# Designing a minibinder for DinB, one round at a time

A tryptophan flanked by an arginine and an isoleucine marks this site on the damage-inducible protein DinB from Phyllobacterium. It sits in a strand, beside loops that offer both greasy side chains and exposed backbone.

Target sequence, possibly a single domain: MKKHFLRLAHYNQWANRQIYNAAGLLDKDDYFADRRAYFKSMHGTLNHLLAVDKLWFGRFTGDLYALPSYDVILHDNFHELQAVRAAFDDHIIAVVEAINEADIVAPFRWIMINGEPYTSTLDRCLTQIFNHQTHHRGQAHTLLSQLTGDAPALDFFFCMNDDFNESIEA

Starting 78-residue minibinder: DEILEIMIEQFNLTDEGAELLTRRYRAHGGDTALLKALVVAFNKDPALRARVLKQDPKTRKYSFNAEALRELMERLAQ

Folding the sequences together gives this model.
Amino acid sequence: MKKHFLRLAHYNQWANRQIYNAAGLLDKDDYFADRRAYFKSMHGTLNHLLAVDKLWFGRFTGDLYALPSYDVILHDNFHELQAVRAAFDDHIIAVVEAINEADIVAPFRWIMINGEPYTSTLDRCLTQIFNHQTHHRGQAHTLLSQLTGDAPALDFFFCMNDDFNESIEA
Amino acid sequence: DEILEIMIEQFNLTDEGAELLTRRYRAHGGDTALLKALVVAFNKDPALRARVLKQDPKTRKYSFNAEALRELMERLAQ
Repeated sequence: MKKHFLRLAHYNQWANRQIYNAAGLLDKDDYFADRRAYFKSMHGTLNHLLAVDKLWFGRFTGDLYALPSYDVILHDNFHELQAVRAAFDDHIIAVVEAINEADIVAPFRWIMINGEPYTSTLDRCLTQIFNHQTHHRGQAHTLLSQLTGDAPALDFFFCMNDDFNESIEA
Repeated sequence: DEILEIMIEQFNLTDEGAELLTRRYRAHGGDTALLKALVVAFNKDPALRARVLKQDPKTRKYSFNAEALRELMERLAQ
């Protein structure tokens, strides 16, 4: 089960590099404009992705993260946001590498930002956050496609080959 | 007290921090709404949280400023 989540962590890093490189080529007005996406703009969508990742991985590591709302803007500057995203993707890989296989199916409890307690298993929480990443990256991908007529292919299929697996296992 | 146990785990508290939070909680009659309000306050105000919670850079565990926690919980209980 650990190898599965490690592949998803590496996929997340690869996919974020693709989407951020493409987003970085947008002119400033297109990048910040409210396009009526769920989080309004490309900028809002990318900030939401990072914010939720920081919240969840803080829960997994015991490094508390204050998130006042799900639509927060963490970084107004794109290049700062991109640099933080890249560093955090390395952190995600390191956290998943450090998980003991037995702990993956163990109970995991947390408190939502509204103070309500929840209980599940760590594998379901990991599934939730990697699925959440793909869901909102799809929203970012749609914005790129609408703005440019050209968006990078982000299908997990492109990361399934044995060379990608061997890289993860190394 | 499920929320208290989860707070101790999620906040990665020292033993002393867990004891202090438990004592404050019991001093307020075991009011779970107060603990939820504390979590919400910490999420909404990072500067407040930093005044009340301190992370040991070596152990990564959190402890409380006892007076700041007491004052905050008294305010939230009003």

All structures and binding effects here come from computer prediction, not laboratory measurement. Each round alters the reference, meaning the best design so far, and is compared with it.

## Along the target's loops

Problem 1. Binder N43, in helix 3, touches target I113 and hydrogen-bonds to its backbone. What is the predicted binding consequence of N43W?

Solution. Decline. Tryptophan rests against target L55, Y65 and I113 but loses the hydrogen bond, and contacts shift elsewhere. The added bulk apparently cannot replace the polar link.

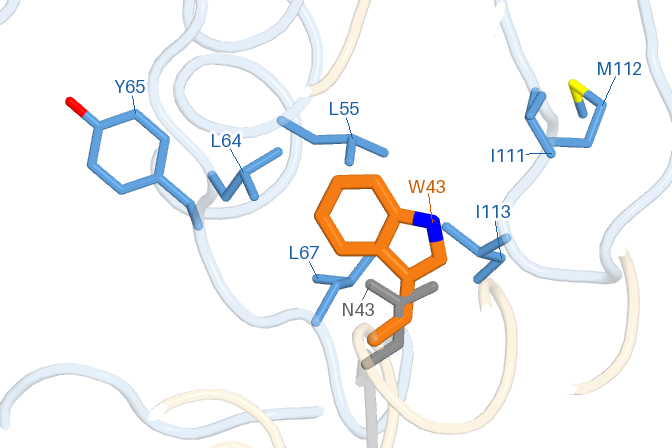
N43W near target L55, Y65 and I113, with the old side chain gray, the new one orange and target residues blue. Throughout, dashed lines are the polar contacts of just the one model drawn; the text goes by what most predictions agree on, which may be fewer bonds.

Problem 2. Binder Q55, in strand 1, hydrogen-bonds to target D63. Does Q55R impair predicted binding?

Solution. Yes, it is impaired. Arginine forms a salt bridge with D63, but binder R60 already pairs with that aspartate, so another positive charge may be unwelcome.

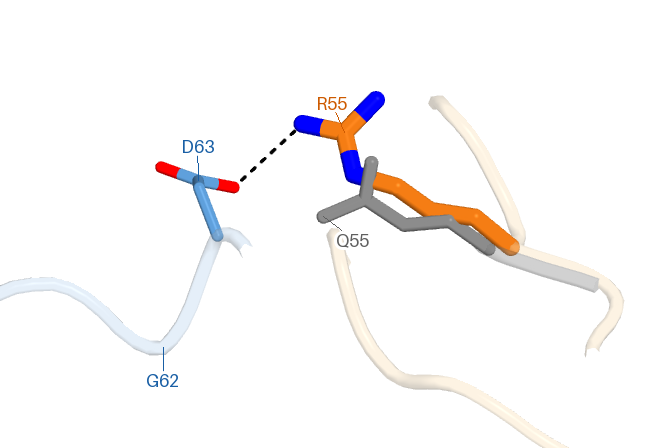
Q55R beside target G62 and D63.

Problem 3. Binder P46, in helix 4, leans on target A66. Does P46K compromise modelled binding relative to the reference?

Solution. No, it roughly matches it. Lysine finds no stable partner, while binder R49 trades target L64 for A66. The proline's contact seems dispensable, and the starting design remains the reference.

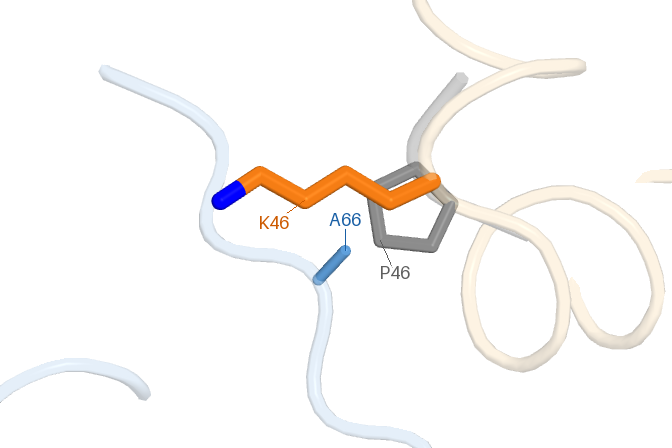
P46K beside target A66.

Problem 4. Binder I3, in helix 1, grazes target I111 and G115. Binder Y62, in strand 2, touches target L64 and hydrogen-bonds to its backbone. Is it true that I3L with Y62Q would leave predicted binding unaffected?

Solution. No, it would rise, and both substitutions enter the reference. Leucine settles against target I111 and P117. Glutamine makes no lasting contact, and binder P46 and Q55 lose theirs. Better hydrophobic packing may outweigh these losses, but neither substitution is tested alone.

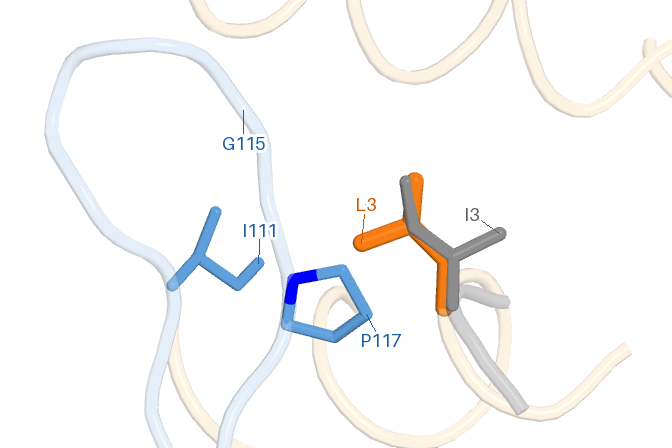
I3L near target I111, G115 and P117.

Problem 5. Binder N43 still hydrogen-bonds to the backbone of target I113. What does N43D do to predicted binding, in brief?

Solution. A steep decline, with no reliable placement of the binder. Aspartate resembles asparagine in size but is charged and cannot donate a hydrogen bond, which probably suits a backbone carbonyl poorly.

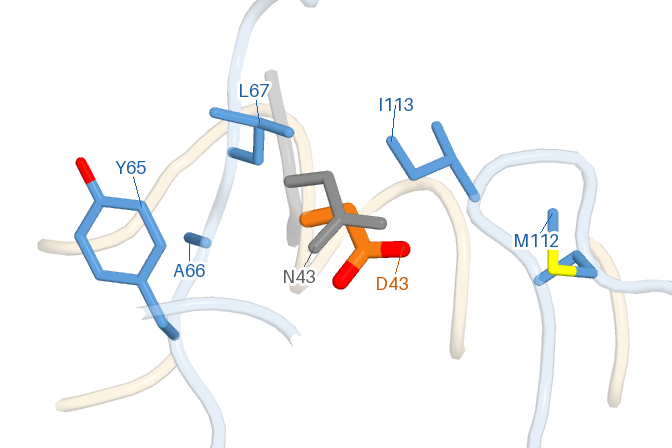
N43D near target Y65, L67 and I113.

Problem 6. Does N43R, replacing that same link to target I113, impair predicted binding?

Solution. Yes, severely, and again the binding arrangement is uncertain. Arginine can donate hydrogen bonds, but its length and charge may fit badly among these hydrophobic target residues.

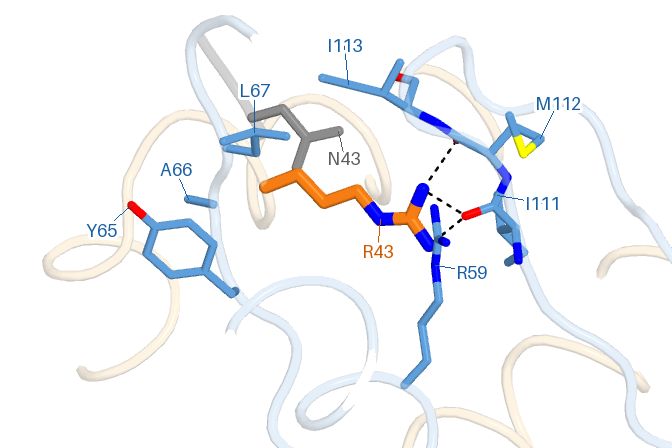
N43R near target R59, Y65, L67 and I113.

## Helix 1 and the target's strand

Problem 7. Binder E9 forms a salt bridge with target R109. Does E9A compromise predicted binding?

Solution. Yes, it does. Alanine has no consistent contact with the target, suggesting that the charge pair matters.

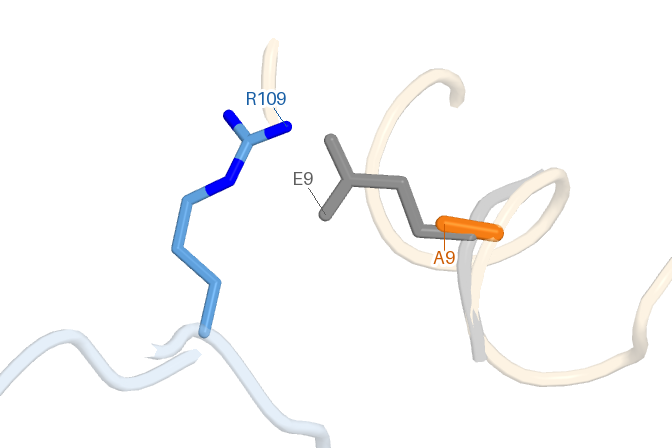
E9A beside target R109.

Problem 8. Binder Q10 lies against target R59 and W110 and hydrogen-bonds to the backbones of R59 and R109. Would Q10M leave computed binding unaffected?

Solution. No, it would drop sharply. Methionine touches target L64, W110 and I111, and binder P46 regains target A66, but glutamine's hydrogen bonds vanish. Despite its greasy surroundings, this position seems to need an amide's grip on the backbone.

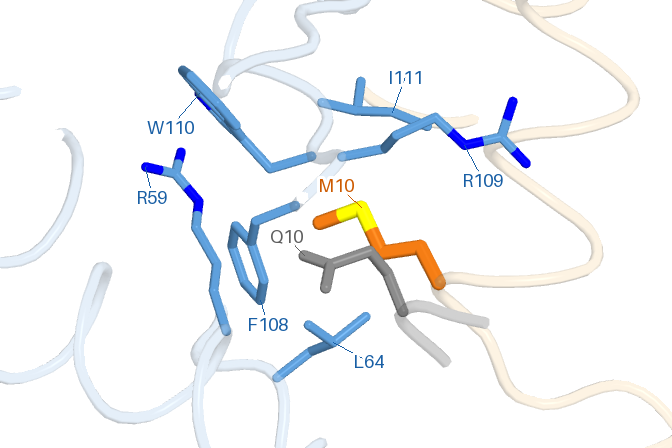
Q10M among target R59, L64, R109, W110 and I111.

## Helix 3 and the interface rim

Problem 9. Binder N43 retains its bond to the backbone of target I113. Which word describes the predicted binding effect of N43H?

Solution. Improvement, and H43 joins the reference. Histidine hydrogen-bonds to the backbone of target L67 and nestles against L67 and I113, although binder I6 loses target P117. A compact, polar, mostly uncharged ring plausibly combines bonding and packing in a way that tryptophan, aspartate and arginine cannot.

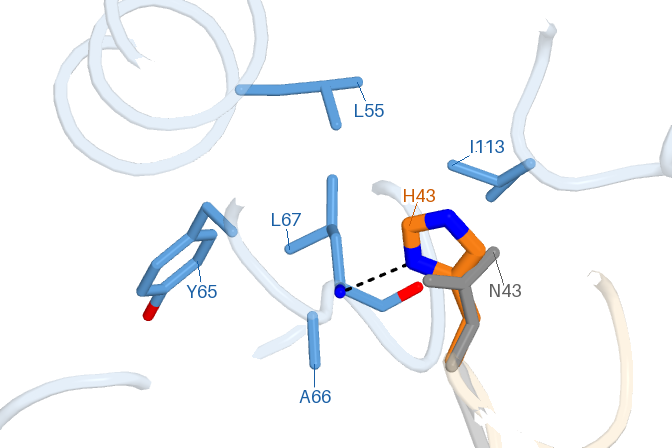
N43H near target Y65, L67 and I113.

Problem 10. Binder E5, in helix 1, also makes a salt bridge with target R109. Does E5Y impair predicted binding?

Solution. No, it stays about level, and the reference keeps E5. Tyrosine makes no persistent contact. Binder E9 may be enough to satisfy the arginine, so salt bridges to the same residue need not be equally valuable.

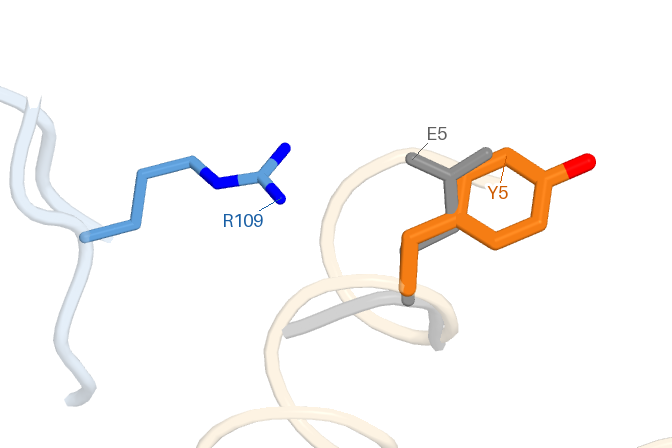
E5Y beside target R109.

Problem 11. In the reference, binder K44 of helix 3 hydrogen-bonds to the backbone of target P68. Does K44W compromise modelled binding?

Solution. Yes, greatly, and no trustworthy pose emerges. A rigid, bulky ring may crowd a loop that flexible lysine can reach comfortably.

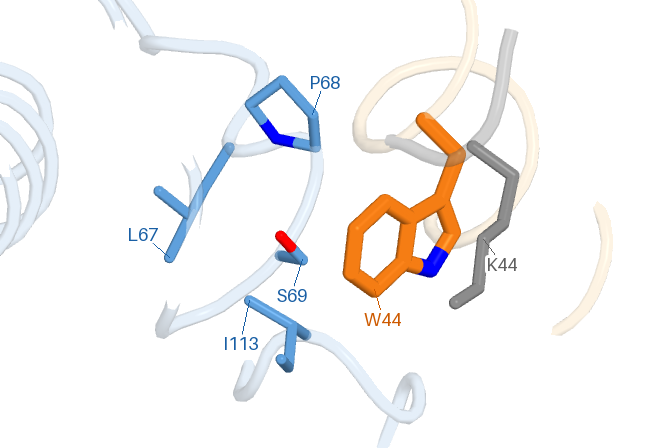
K44W near target L67, P68 and S69.

Problem 12. Binder V40, in helix 3, sits against target N114. Is it true that V40L would leave predicted binding unaffected?

Solution. No, it would fall a long way. Leucine only brushes target I113 and N114. The longer side chain may spoil a close fit, though the contacts hardly explain so large a drop.

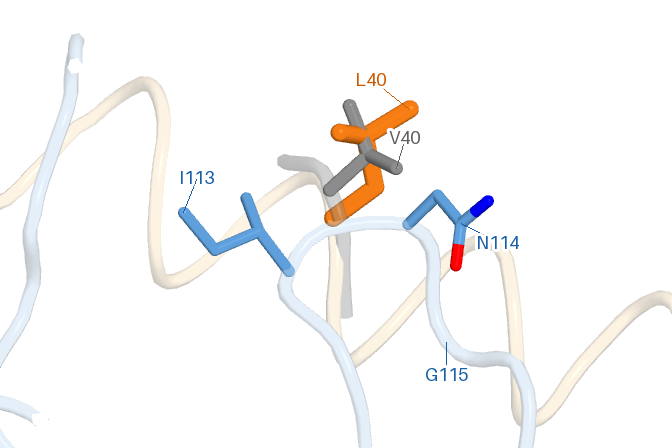
V40L near target I113, N114 and G115.

## Around target residues 62 to 67 and the strands

Problem 13. Neither binder T32, in helix 3, nor binder Q62 holds a regular contact with the target. How does T32A with Q62Y affect predicted binding?

Solution. Improvement, and both are carried forward. Alanine stays clear of the target, while the restored tyrosine again touches target L64 and bonds to its backbone. Binder Q55 recovers its bond to target D63, and binder H43 loses its packing against target L67. Tyrosine is the more visible explanation, but alanine could help by stabilizing its helix, and the effects cannot be separated.

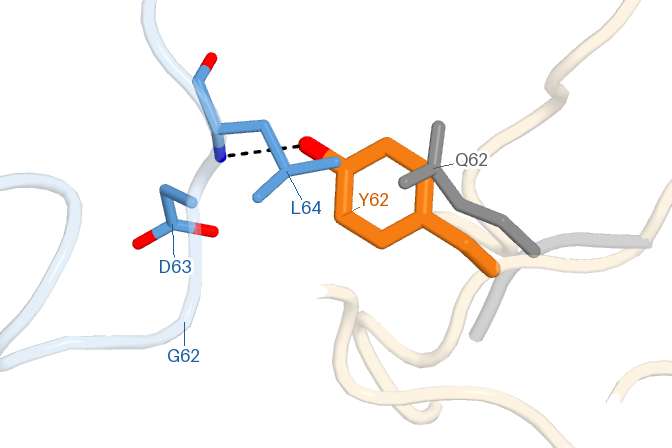
Binder Q62Y beside target G62, D63 and L64.

Problem 14. Binder R49, in helix 4, contacts target L64 and hydrogen-bonds to its backbone. Does R49Q impair predicted binding?

Solution. No, it improves binding in the model, and Q49 enters the reference. Glutamine merely skims target L64 and A66, while binder N12 gains a hydrogen bond to the backbone of target G62. The shorter, neutral residue may let the surfaces settle, since its own contacts do not explain the gain.

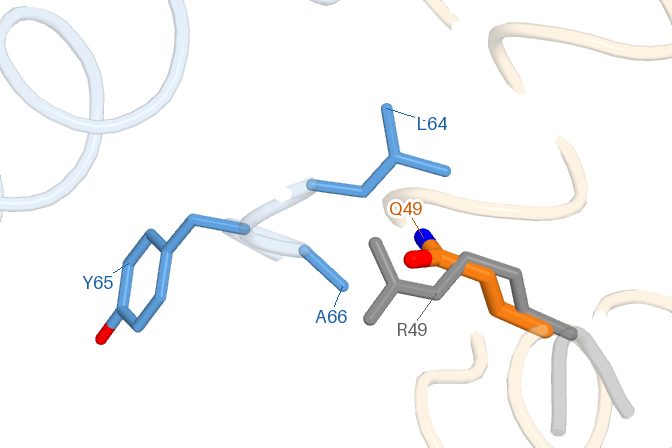
R49Q near target L64, Y65 and A66.

Problem 15. Binder Q10 touches target R109 and W110 and bonds to the R109 backbone. Binder K36, in helix 3, touches target G115 and forms a salt bridge with E116. Does Q10K with K36R compromise predicted binding?

Solution. Yes, badly, leaving no dependable pose. Lysine removes the amide and brings positive charge near target R59 and R109, a plausible cause, but K36R may contribute too.

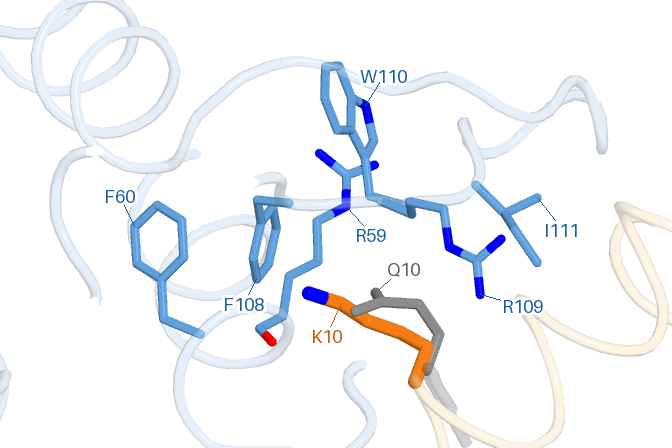
Q10K laid onto the reference pose, near target R59, R109 and W110.

Problem 16. Binder N12, in a loop, touches target G62 and bonds to its backbone. Binder H43 bonds to the backbone of target L67 and touches I113. Would N12A with H43M leave predicted binding unaffected?

Solution. No, it would plunge, and the binder's position becomes uncertain. Neither new side chain can reproduce those hydrogen bonds, which may explain the result, though their separate shares are unknown.

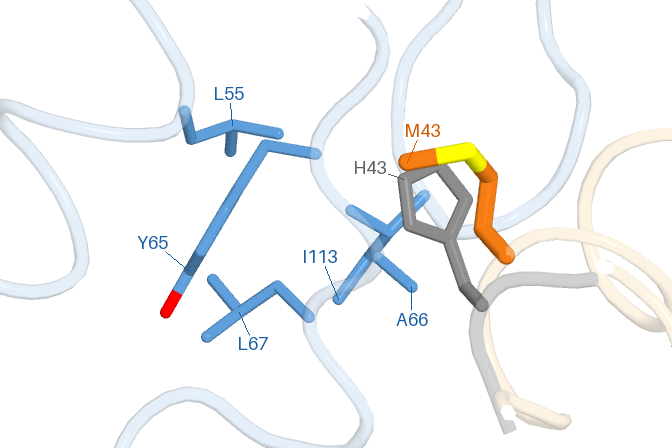
H43M laid onto the reference pose, near target Y65, L67 and I113.

## What the target wants

The best design comes from round 14 and carries I3L, T32A, N43H and R49Q, with Y62 restored. It is predicted to bind far better than the start, through a confidently modelled interface.

Final sequence: DELLEIMIEQFNLTDEGAELLTRRYRAHGGDAALLKALVVAFHKDPALQARVLKQDPKTRKYSFNAEALRELMERLAQ

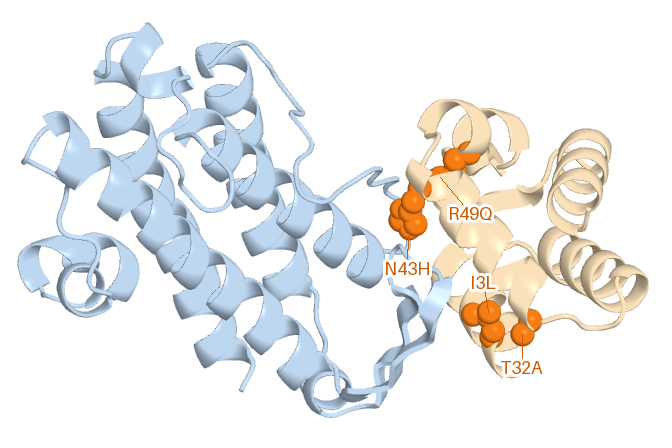
The final complex, with the target pale blue, the binder pale orange and side chains that differ from the start as orange spheres.

The predictions favor a hydrophobic center bordered by hydrogen bonds to the target's backbone. Binder L3, I6, M7 and V39 cover target I111 and its neighbors, while binder F11 and Y62 meet target L64. Among the binder's polar positions, the best-supported choices are glutamine at 10 and histidine at 43, with N12 also reaching the backbone.

The models also favor keeping binder E9 opposite target R109, neutral Q55 near target D63, small V40, flexible K44, and glutamine over arginine at 49. Binder K36 and R60 pair with target E116 and D63, though neither is tested alone. Binder positions 5 and 46 tolerate the substitutions tried.

The predictions argue against charge at binder position 43, extra bulk at 40 or 44, and trading a backbone hydrogen bond at 10 or 43 for hydrophobic contact alone.